Student: The target is an XRE family transcriptional regulator from Actinomycetes, possibly just one domain of it: MVTEQNSPHERWVPGAGRDNEEVRAGREEARLAFELGTAVRKRRLALGLTQEELARRAGLTQPALSRLESGGPTPTIGVLDRLAHALGAKLKVEFTDAA

The starting design is a nanobody: QVQLVESGGGLVQAGDSLRLSCAASGRTSSIGIMGWFRQAPGKERERVASIRIRDDSTDYADSVKGRFTISRDNAKRTLYLQMNTLKPEDTAVYYCAAFSVDISEYWGQGTQVTVSS

How does it sit on the target?

Tutor: It has no reliably predicted position. The structures and binding effects here are all computed rather than measured, and may be mistaken. Residues are numbered sequentially along each chain, without an antibody numbering scheme.

Student: The first step combines R52K in the binder's CDR2 loop with F99L in CDR3. What happens?

Tutor: The pair comes out behind the starting design in the prediction. Lysine keeps the positive charge at 52, while leucine replaces an aromatic ring with a smaller, branched side chain. Neither design has a dependable pose, so contacts cannot explain the result.

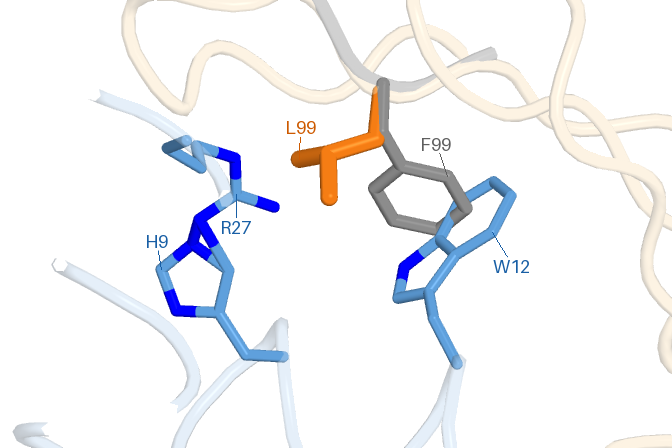
F99L near target H9, W12 and R27, with the old binder laid onto the new pose; the old side chain is gray, the new one orange and target residues blue. These views use one predicted model apiece and draw its polar contacts as dashes; a bond that most other predictions lack is treated as absent in the text.

Student: What about I103T, in CDR3?

Tutor: Computed binding goes down relative to the start. Threonine is smaller and more polar than isoleucine, but with the binder's placement still uncertain, no particular interaction can be blamed.

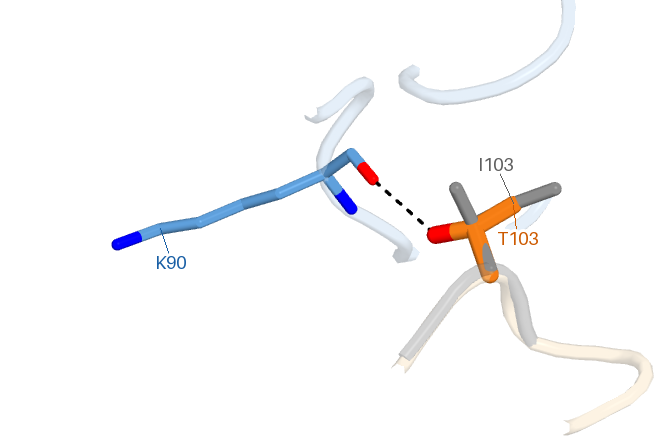
I103T near target K90, with the old binder laid onto the new pose.

Student: And F99Y?

Tutor: It scores below the starting design. Tyrosine adds only a hydroxyl to the ring, and there is no trustworthy pose to show what that group meets. The start remains the best design so far.

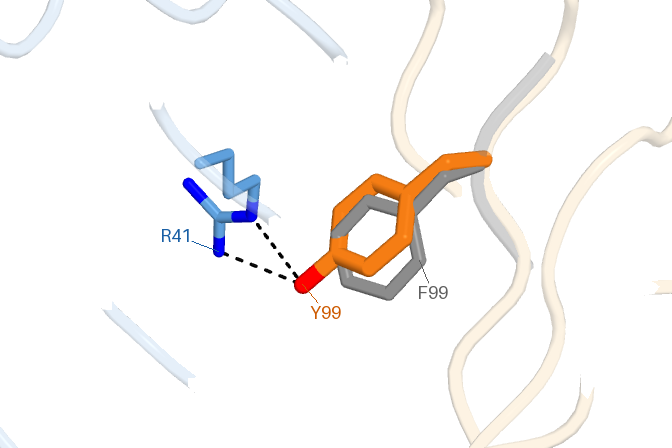
F99Y near target R41, with the old binder laid onto the new pose.

Student: What does R52N do?

Tutor: It comes out far ahead in the prediction and is carried forward. The binder now adopts a credible pose, in which N52 hydrogen bonds to the backbone of target H85, near the end of a helix. A short, neutral amide plausibly suits this close approach better than a long, charged arginine.

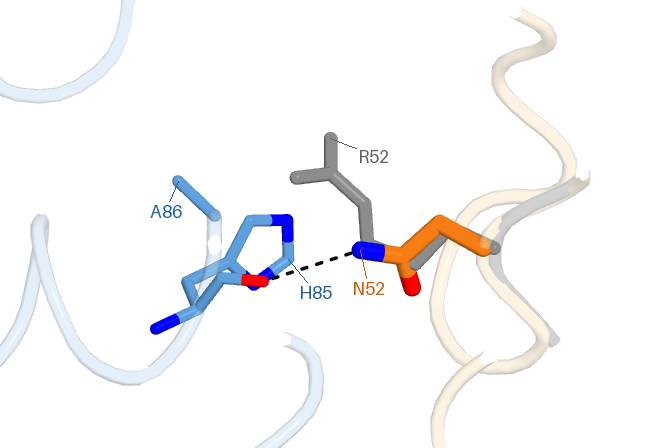
R52N with target H85 and A86.

Student: With N52 in place, how does F99P fare?

Tutor: It ranks far worse. In the best design so far, F99 rests against target R43, A46 and L47, a patch on one helix. With proline, the binder loses its defined position. Proline removes the aromatic surface and constrains the backbone, and either could be responsible.

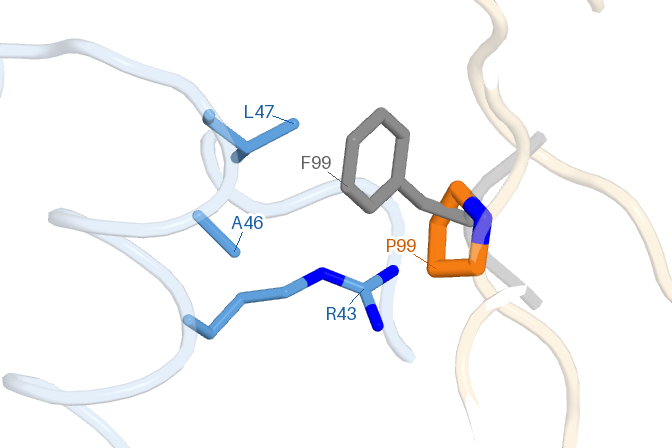
F99P with target R43, A46 and L47, the variant laid onto the earlier pose.

Student: And F99L on its own?

Tutor: Computed binding goes down sharply. The phenylalanine's packing against the target helix gives way to an uncertain pose. Since leucine is also hydrophobic, the patch seems to need something more, perhaps the breadth and flatness of the ring.

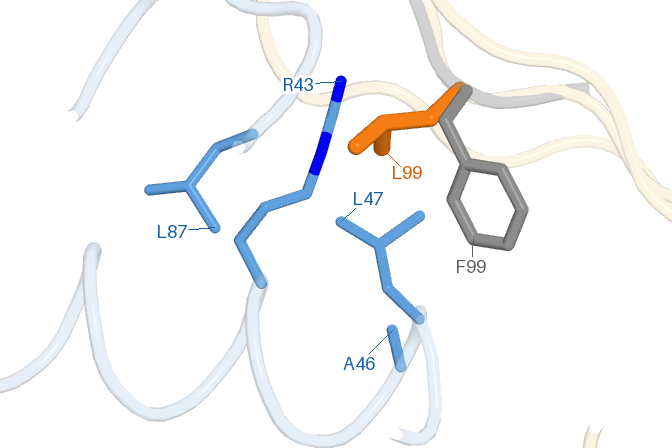
F99L with target R43, A46, L47 and L87, the variant laid onto the earlier pose.

Student: What if F99Y comes with E105I, also in CDR3?

Tutor: Together they score far below the best design so far. Beforehand, F99 lies against the helix and E105 only grazes target A46; afterwards, the binder cannot be placed reliably. The hydroxyl may fit poorly, but swapping an acid for a hydrophobic residue could also contribute.

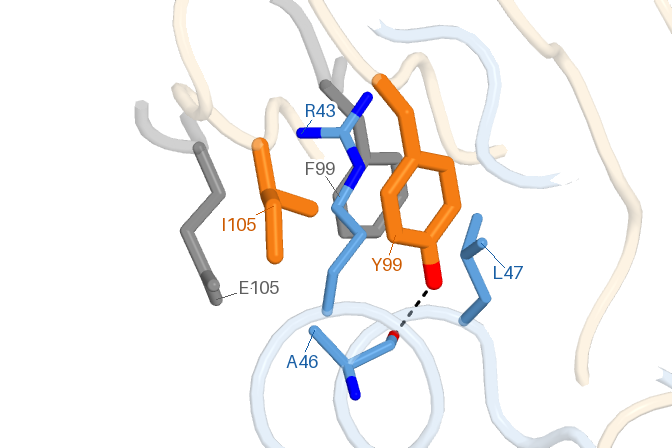
F99Y and E105I with target R43, A46 and L47.

Student: How about V101L, in the same loop?

Tutor: It ranks about level, so valine stays. V101 lies against A89 and K90 in a target loop and makes a backbone-to-backbone hydrogen bond with K90. Leucine keeps that bond and the A89 contact, though not the packing against K90. The backbone pairing may matter more here than the exact shape of the side chain.

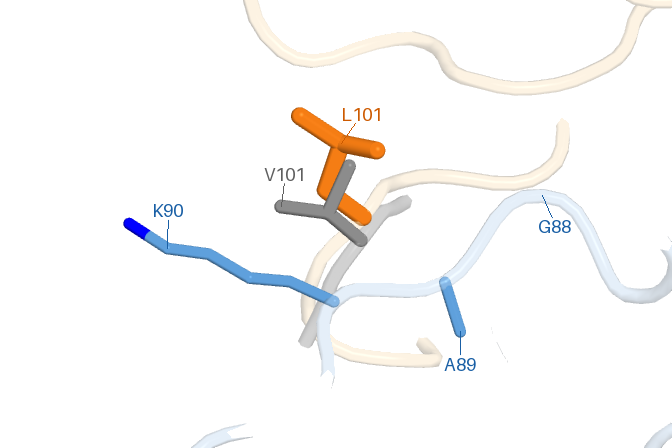
V101L with target G88, A89 and K90.

Student: What is the result of F99K?

Tutor: It is expected to reduce affinity greatly. The ring that covers target R43, A46 and L47 is gone, and no convincing pose remains. A positive charge is probably ill suited to a patch made of two nonpolar residues and an arginine.

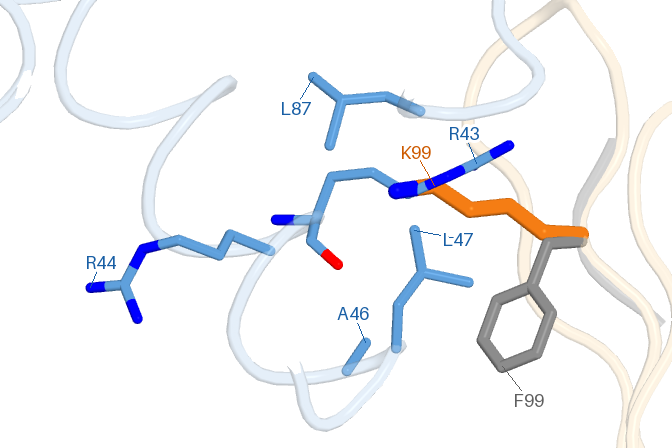
F99K with target R43, R44, A46, L47 and L87, the variant laid onto the earlier pose.

Student: And F99Y together with its neighbor, S100T?

Tutor: That variant comes out far behind in the prediction. Before the mutations, the backbone of S100 hydrogen bonds to target R43, beside the F99 contact. After them, the pose is unresolved. Tyrosine is a suspect, as it recurs in unfavorable variants, but branched threonine could also disturb the loop.

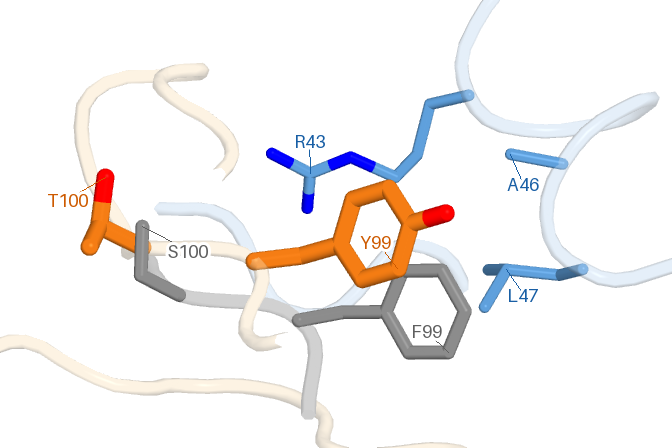
F99Y and S100T with target R43, A46 and L47.

Student: What comes of pairing S100L with E105D?

Tutor: Computed binding goes up, and both mutations join N52 in the best design so far. L100 keeps the backbone hydrogen bond to target R43. D105 has no consistent target contact, where glutamate brushed A46. The new contacts are nearby: binder I103 now leans on R43, and the backbone of binder S104 hydrogen bonds to it. CDR3 may be settling more closely around that arginine, though neither mutation can be credited alone.

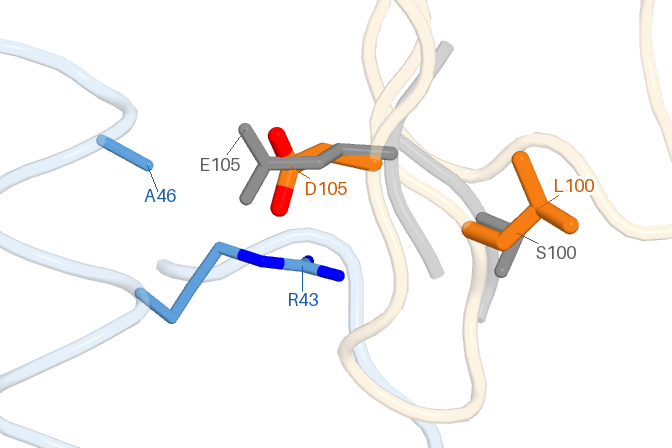
S100L and E105D with target R43 and A46.

Student: From there, what does L100F do?

Tutor: Predicted binding is essentially unchanged, and leucine is kept. Both residues bond to target R43 through their backbone, which may be why exchanging one sizeable hydrophobic side chain for another makes so little difference.

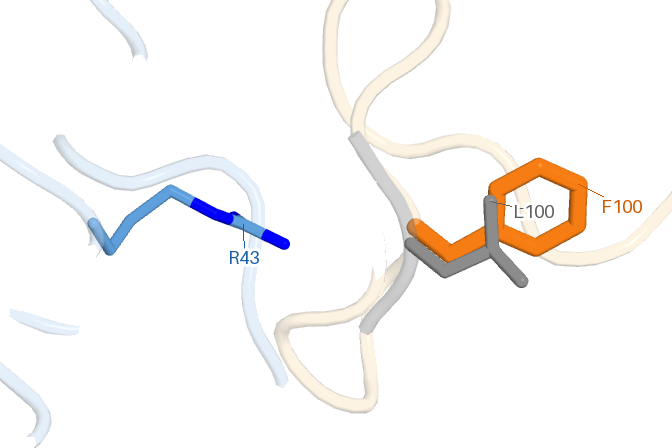
L100F with target R43.

Student: What about N52R, restoring the original residue?

Tutor: It ranks worse, so N52 stays. Asparagine's hydrogen bond to the backbone of target H85 is replaced by glancing contact with H85 and A86, and binder D55 loses its own hydrogen bond to H85. This suggests that the shorter residue also helps its CDR2 neighbors sit against the target.

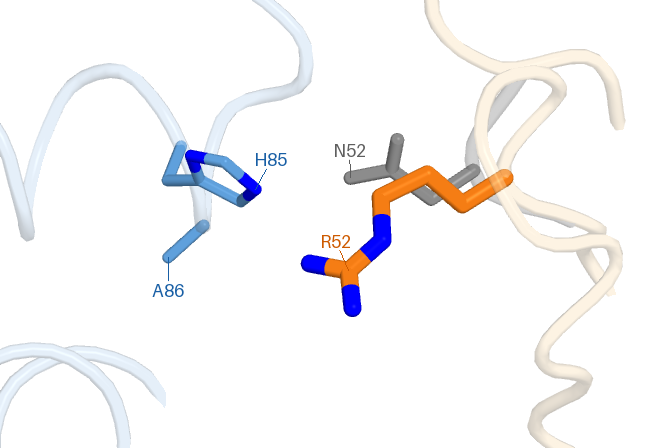
N52R with target H85 and A86.

Student: How does the step combining I33Y, in CDR1, with F99Y turn out?

Tutor: It scores far below the best design so far. I33 normally nestles against target L47, L87 and G88, sharing L47 with F99. With two tyrosines, the binder has no clear placement. Extra bulk and polarity may crowd this nonpolar area, but the two effects cannot be separated.

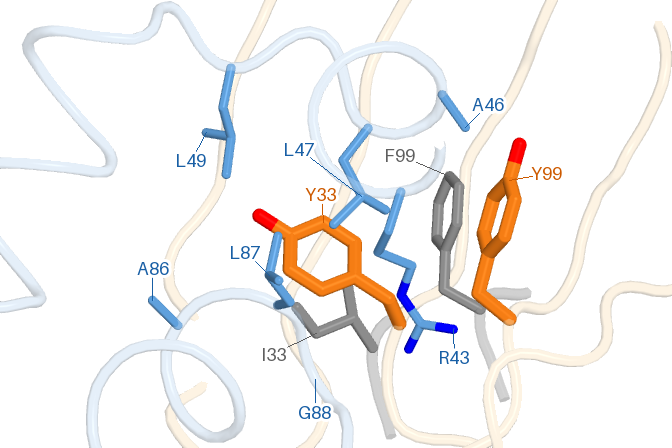
I33Y and F99Y with target residues including R43, A46, L47, L87 and G88.

Student: And I103L?

Tutor: This mutation is expected to enhance affinity, and it is kept. Isoleucine touches target R43 and hydrogen bonds to it through the backbone. Leucine gives up that bond but lies against both R43 and A89, while binder D105 gains a salt bridge to R43. The two side chains are the same size, so moving the branch point probably improves the fit between the target's helix and loop.

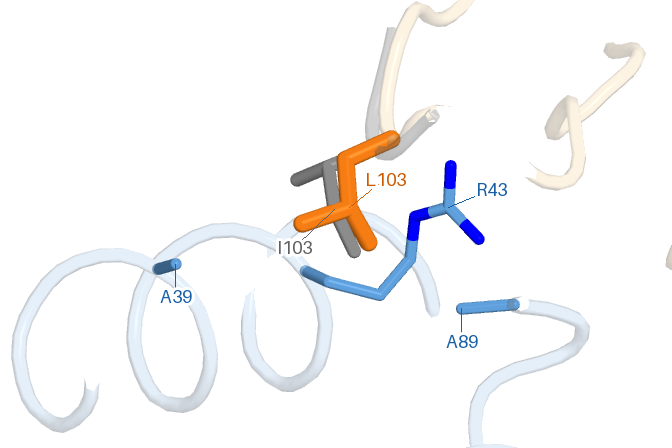
I103L with target A39, R43 and A89.

Student: What happens with I33Q?

Tutor: Computed binding goes down steeply, so isoleucine stays. Of its contacts with target L47, L87 and G88, glutamine retains only L47. Binder R54 also loses a hydrogen bond to the backbone of target A89. A flexible polar side chain seems to fill this hydrophobic spot poorly, with effects reaching into CDR2.

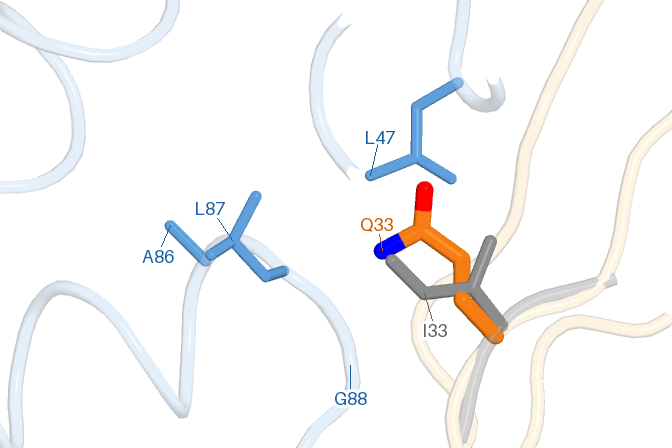
I33Q with target L47, A86, L87 and G88.

Student: Which design is best overall?

Tutor: The one carrying R52N, S100L, I103L and E105D. It ranks far better than the start, and its interface is predicted with moderate confidence. Its sequence is: QVQLVESGGGLVQAGDSLRLSCAASGRTSSIGIMGWFRQAPGKERERVASINIRDDSTDYADSVKGRFTISRDNAKRTLYLQMNTLKPEDTAVYYCAAFLVDLSDYWGQGTQVTVSS

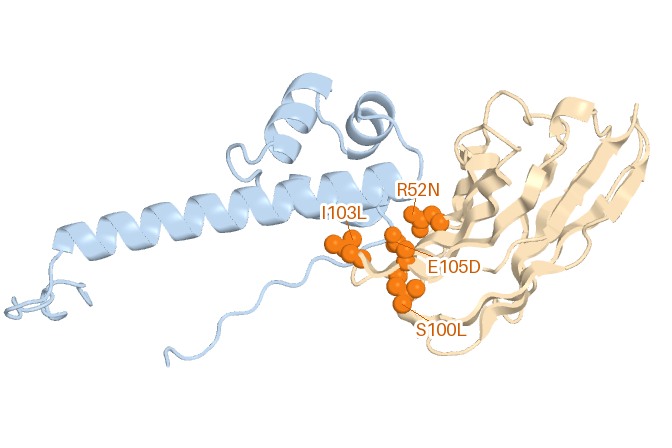
The whole final complex, with the target pale blue, the binder pale orange and side chains that differ from the start as orange spheres.

Student: So what does this target want from a binder?

Tutor: The predictions favor a closely fitted hydrophobic center around target L47. Binder I33, F99 and the framework residue F37 all meet it, with I33 extending to target L87 and G88, and F99 to R43 and A46. Among the residues tried, that means isoleucine at 33 and phenylalanine at 99.

They also favor a CDR3 that surrounds target R43, with backbone hydrogen bonds from 100 and 104, leucine packing at 103 and an aspartate at 105. There is some latitude where the backbone makes the bond: leucine or phenylalanine serves at 100, and valine or leucine at 101, opposite target K90.

In CDR2, the preference is for a short polar asparagine at 52, joining R54 and D55 in hydrogen bonding to target H85. Modelled salt bridges also link binder R47 to target E53 and binder D59 to target R57, although no step tests them, or F37.

As for what to avoid, the predictions disfavor arginine at 52, glutamine at 33, and proline, leucine or lysine at 99. Every variant with tyrosine at 99 also falls behind, so even a conservative mutation there looks risky.